The target is a bacterial SET domain-containing protein.

Target sequence: MDHPLVYVKESVIHGKGLFAKQTIKAGAIIGEIAGKPAADDGPYVLWLDEDSRLAIEVQNVFKYINHNPEPNACYYDDLTVVALRDIEKDEEITHHYGECWDE

Starting nanobody, numbered sequentially along the chain: DVQLVESGGGLVQPGGSLRLSCAASGRTSSPPRMGWFRQAPGKAREFVVAIIRDIPLSDAVSLEGRFTISRDNAKNTVYLQINSLRPEDTAVYYCASGRRVRIRGFLSGKSVGYWGQGTLVTVSS

All structures and binding outcomes here were computed, and none was measured.

## Round 1: I52K/I55F/V101Y

Computationally, the binder carrying I52K/I55F/V101Y bound less favorably than the starting template. In CDR2, I52 had packed against target D78 and L79, and I55 against target P37 and I56, while V101 in CDR3 made backbone hydrogen bonds with target D77. The variant could not be placed reliably, and no single edit could be blamed.

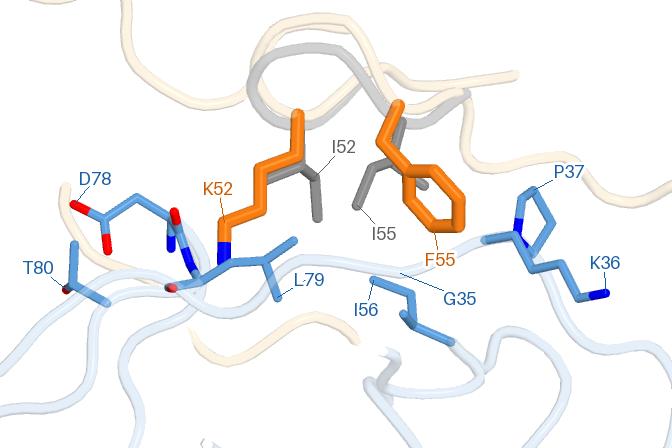
I52K and I55F overlaid on the earlier pose near target P37, I56, D78 and L79, with old side chains gray, new ones orange and target residues blue. Throughout, dashed lines are the polar contacts of just the one model drawn; the text goes by what most predictions agree on, which may be fewer bonds.

## Round 2: F106I

Introducing F106I into CDR3 decreased predicted affinity. F106 had no consistent target contact and the variant's pose was uncertain, so contacts did not explain the loss.

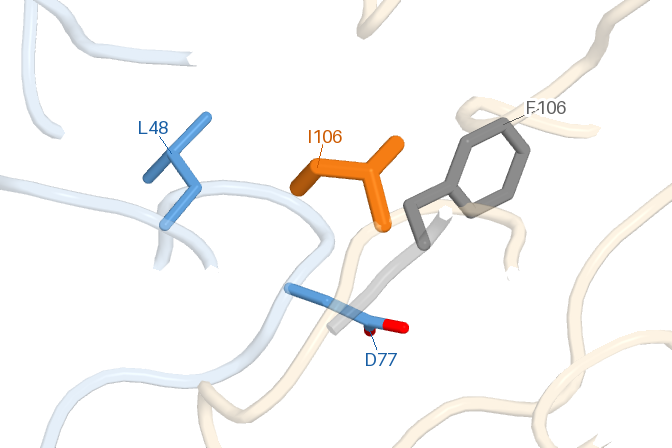
F106I beside target L48 and D77.

## Round 3: I103L

The I103L variant was expected to lose affinity. I103 in CDR3 had nestled among target L46, L48, Y75, Y76 and D77, pairing its backbone with Y75. Leucine only moves a branch point, yet it gave no dependable pose in this template.

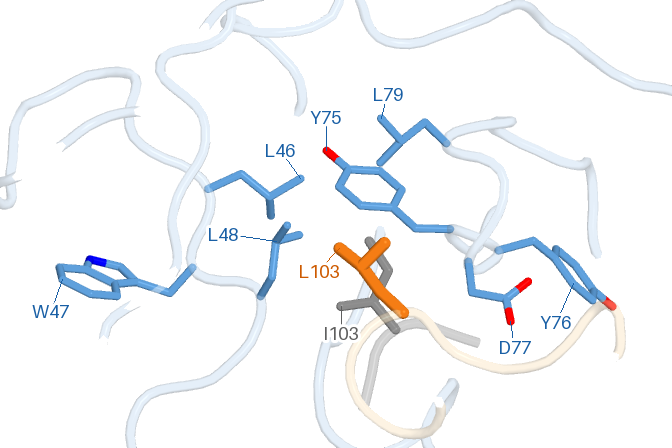
I103L among target L46, L48, Y75, Y76 and D77.

## Round 4: R102V

With R102V in CDR3, modelled binding was less favorable. The arginine had lain against target C74 and Y76. Valine may have been too short to replace that packing, though no trustworthy pose emerged to check.

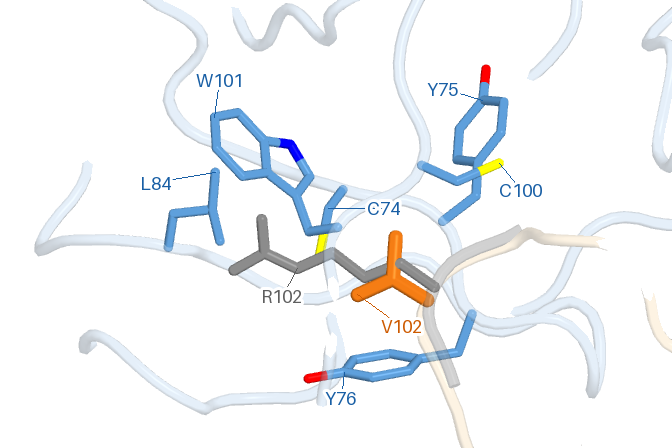
R102V near target C74 and Y76.

## Round 5: R33F/I52F/L107N

Introducing R33F/I52F/L107N lowered computed affinity and left the binder's position unclear. The edits removed a CDR1 salt bridge to target D77, enlarged the residue facing target D78 and L79, and made a CDR3 contact with target L54 polar. Any of these could have contributed.

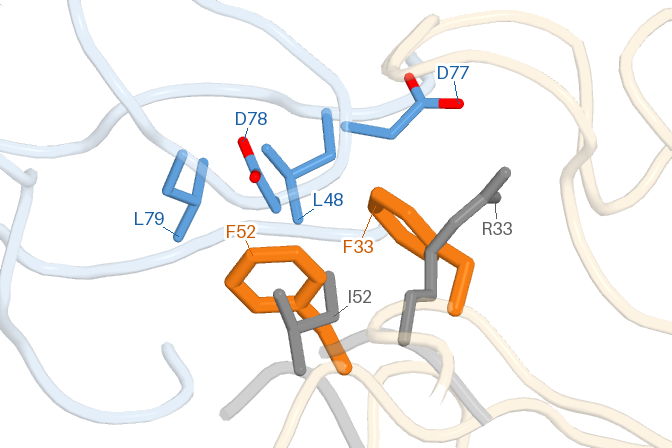
R33F and I52F near target D77, D78 and L79.

## Round 6: G105N

The G105N variant was predicted to lose affinity. This CDR3 glycine had only grazed target L48 and D49. Without a reliable new pose, the cause remained unknown.

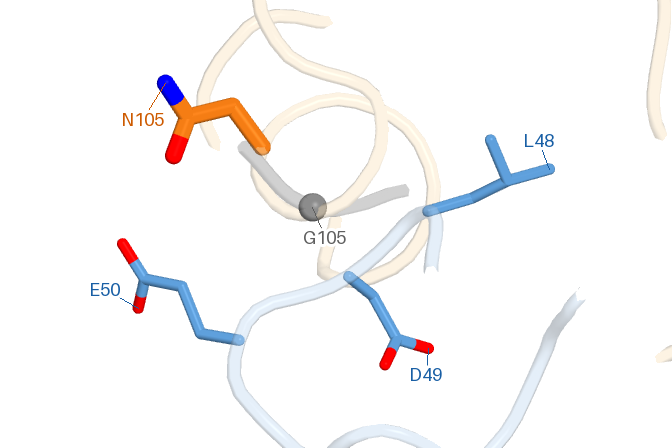
G105N overlaid on the earlier pose beside target L48, D49 and E50.

## Round 7: S29D/R100V

Computationally, S29D/R100V bound less well than the template, with no settled pose. S29 in CDR1 had no regular partner, whereas R100 in CDR3 packed on target Y76, salt-bridged to D78 and hydrogen-bonded to T80. Losing the arginine was the likelier cause, but it was not isolated.

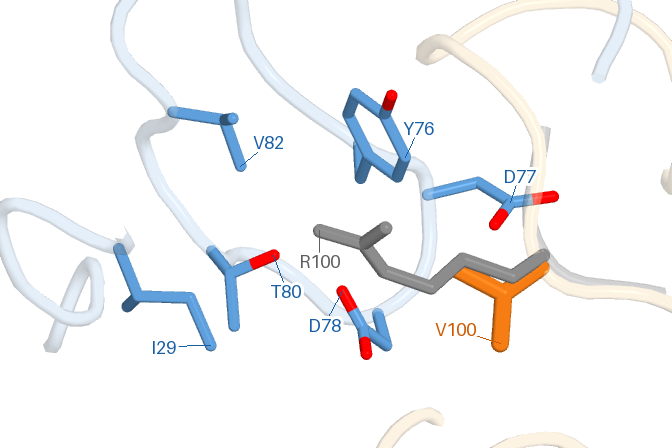
R100V near target Y76, D78 and T80.

## Round 8: R33V/L57F/G105Y

Introducing R33V/L57F/G105Y increased predicted affinity, and this became the template. V33 gave up the salt bridge to target D77 and packed against D77 and D78. In CDR2, F57 kept leucine's contacts with target L48 and L54 and added P37, a nonpolar patch plausibly suited to a broad ring. Y105 only brushed target C100 and D102.

The pose also shifted, moving binder R102 from target C74 to G98 and C100 and taking binder I55 off target I56. The gain belonged to the three edits together.

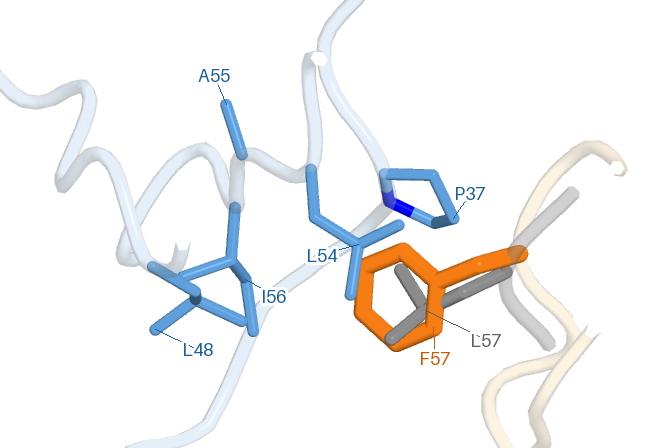
L57F against target P37, L48 and L54.

## Round 9: R100L

The R100L variant was expected to lose a great deal of affinity, and could not be positioned with confidence. R100 had packed on target Y76 and D78 and formed a salt bridge with D78. This lone edit suggested that nonpolar bulk could not replace arginine's reach and charge.

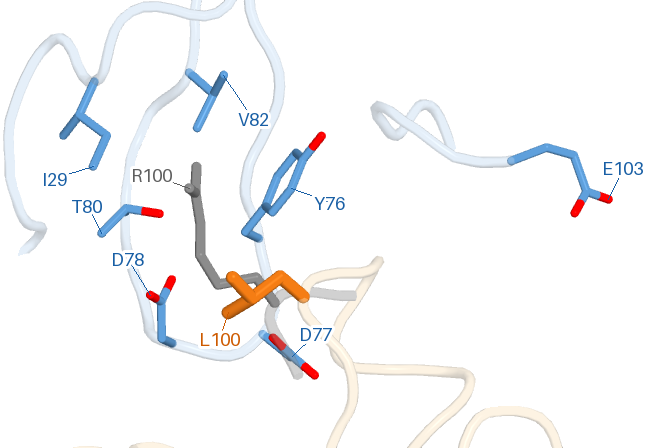
R100L near target Y76, D77 and D78.

## Round 10: F57L/F106L

In the model, F57L/F106L bound less favorably than the template. L57 kept target L48 and reached I56 but lost P37 and L54. L106 gained a contact with target D77, and binder R53 slipped off target L79. The result was consistent with a useful ring at 57, although the second edit prevented a clean test.

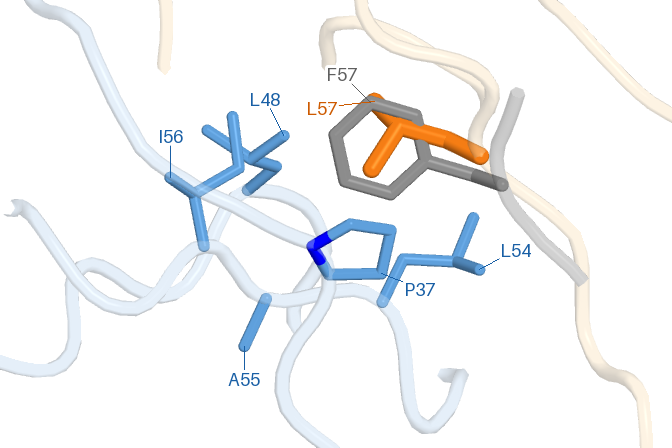
F57L near target P37, L48, L54 and I56.

## Round 11: I52Y/R100N/R102F

Introducing I52Y/R100N/R102F sharply decreased computed affinity and gave no credible pose. The template had I52 on target D78 and L79, R100 salt-bridged to target D78, and R102 on target G98 and C100. Removing two positive charges beside an acidic surface probably hurt, though the bulky tyrosine may have too.

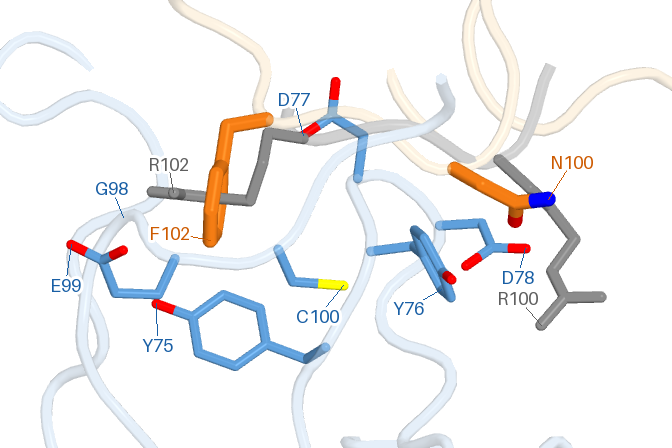
R100N and R102F near target Y76, D78, G98 and C100.

## Round 12: R53P

The R53P variant was predicted to bind far more weakly, and its placement was unresolved. Binder R53 in CDR2 had formed a salt bridge with target E32, hydrogen-bonded to the backbone of target I33 and D78, and packed on L79. Proline can supply none of those polar interactions and may also have distorted the loop.

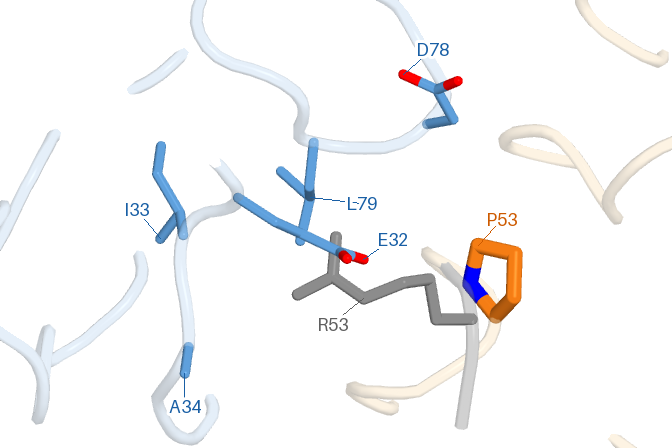
R53P near target E32, I33, D78 and L79.

## Round 13: V101R

Computationally, the binder carrying V101R bound more favorably, and it became the template. Position 101 kept its backbone hydrogen bonds with target D77 and gained no partner. Elsewhere, framework F47 picked up target L54, binder F57 reached target I56, and binder R102 returned to target C74 from G98 and C100. Added positive charge may have suited this acidic target, but no new salt bridge appeared.

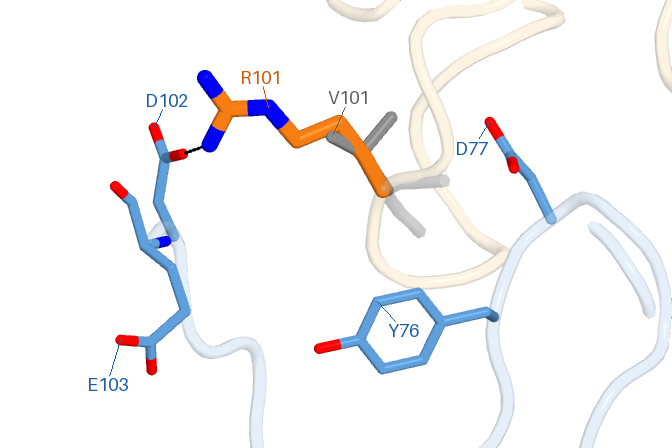
V101R near target Y76, D77, D102 and E103.

## Round 14: P32R/I103L

Introducing P32R/I103L raised predicted affinity, and both edits were kept. In CDR1, proline had merely packed on target D78, while R32 added salt bridges to target E32 and D78. L103 preserved isoleucine's contacts, including the backbone pairing with target Y75. The new bridges were the more plausible cause, since I103L alone had been unfavorable, but that earlier test used a different template.

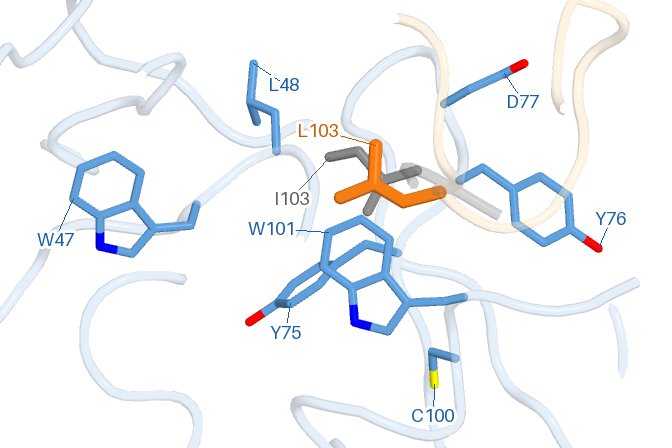
I103L among target L48, Y75, Y76 and D77.

## Round 15: R100L

On this template, the R100L variant was again expected to lose affinity, though less severely. Leucine packed on target Y76 and D78 and retained the backbone hydrogen bond to D77. It lost the D78 salt bridge and the contact with target I29, again pointing to charge and length.

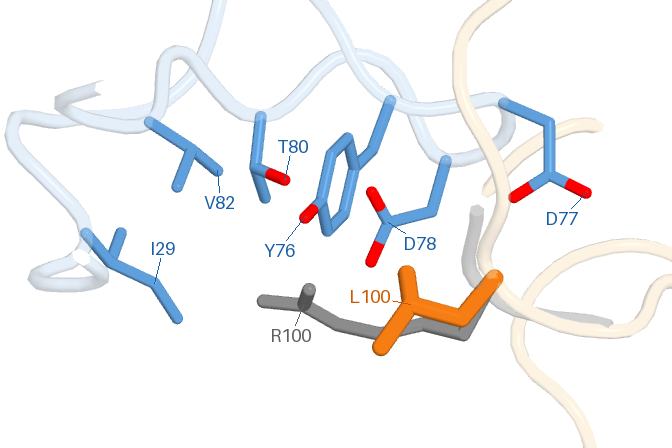
R100L near target I29, Y76, D77 and D78.

## Round 16: D59E

With D59E in CDR2, computed binding was less favorable. Aspartate had hardly reached target R53 and L54. The longer glutamate formed a salt bridge with target R53, and binder L107 gained a backbone hydrogen bond to target D49. These added contacts did not account for the decline.

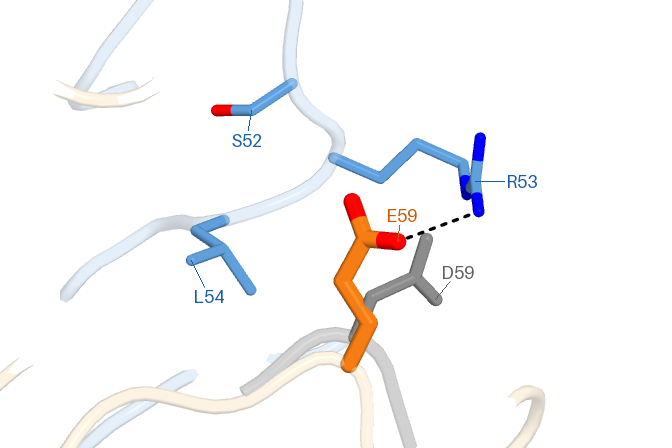
D59E beside target S52, R53 and L54.

## Round 17: R104G

Introducing R104G into CDR3 increased modelled affinity, and the edit was kept. Arginine had hydrogen-bonded to the backbone of target E103, whereas glycine paired backbone to backbone with target L48. Binder L103 also reached target L46, although binder R100 lost its backbone bond to target D77 and binder Y105 left target E50. Glycine's small size and flexibility may have let the loop seat more closely.

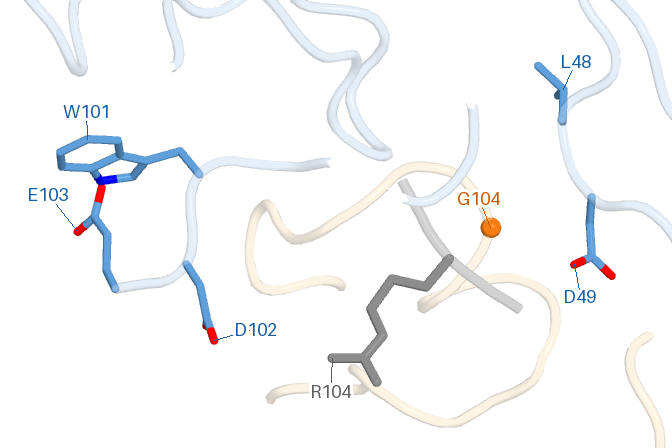
R104G near target L48, D49 and E103.

## Round 18: L103F/F106Y

The L103F/F106Y variant was predicted to lose much affinity. F103 traded target L46 for W47, and Y106 lost the packing that F106 by then made on target D77. The backbone bond between binder G104 and target L48 vanished, as did binder F57's contact with target L79. A ring at 103 may have pushed the loop outward, but the two edits were not separated.

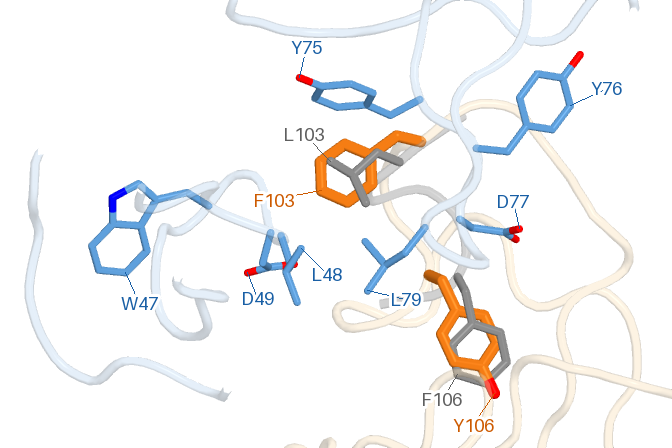
L103F and F106Y near target W47, L48, Y75 and D77.

## What the target wants

The best design came from round 17 and carried P32R/R33V/L57F/V101R/I103L/R104G/G105Y. It was predicted to bind far better than the starting nanobody, with a confidently modelled interface.

Final sequence: DVQLVESGGGLVQPGGSLRLSCAASGRTSSPRVMGWFRQAPGKAREFVVAIIRDIPFSDAVSLEGRFTISRDNAKNTVYLQINSLRPEDTAVYYCASGRRRRLGYFLSGKSVGYWGQGTLVTVSS

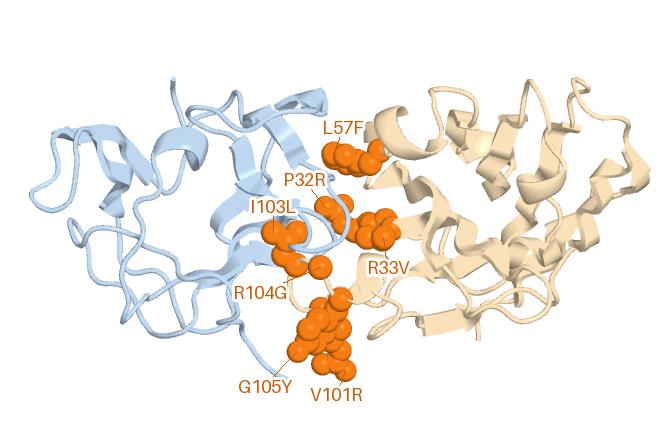
The final complex, with the target pale blue, the binder pale orange and side chains that differ from the start as orange spheres.

The predictions favored arginines around target E32 and D78. Binder R53 bridged to E32 and bonded to the target backbone, and binder R32, introduced alongside I103L, bridged to both acids. Binder R100 was worth keeping even though it ended up packing on target I29, Y76 and D78 without its salt bridge. Arginine was also preferred to valine at binder positions 101 and 102.

Nonpolar contacts formed the other half of the interface. The models favored an aliphatic residue at binder 103 among target L46, L48, Y75 and Y76, and phenylalanine at binder 57 across target P37, L48, I56 and L79, though that ring was never tested alone. Binder I52 covered target L79, and F106 rested on target D77. CDR3 was held by backbone hydrogen bonds from positions 101, 103 and 104 to target D77, Y75 and L48, with glycine favored at 104.

The predictions argued against proline at binder 53, leucine at 100 and glutamate at 59, despite its extra salt bridge. Replacing F106 never helped, and charged or aromatic residues at 52 and a ring at 103 appeared only in unfavorable combinations.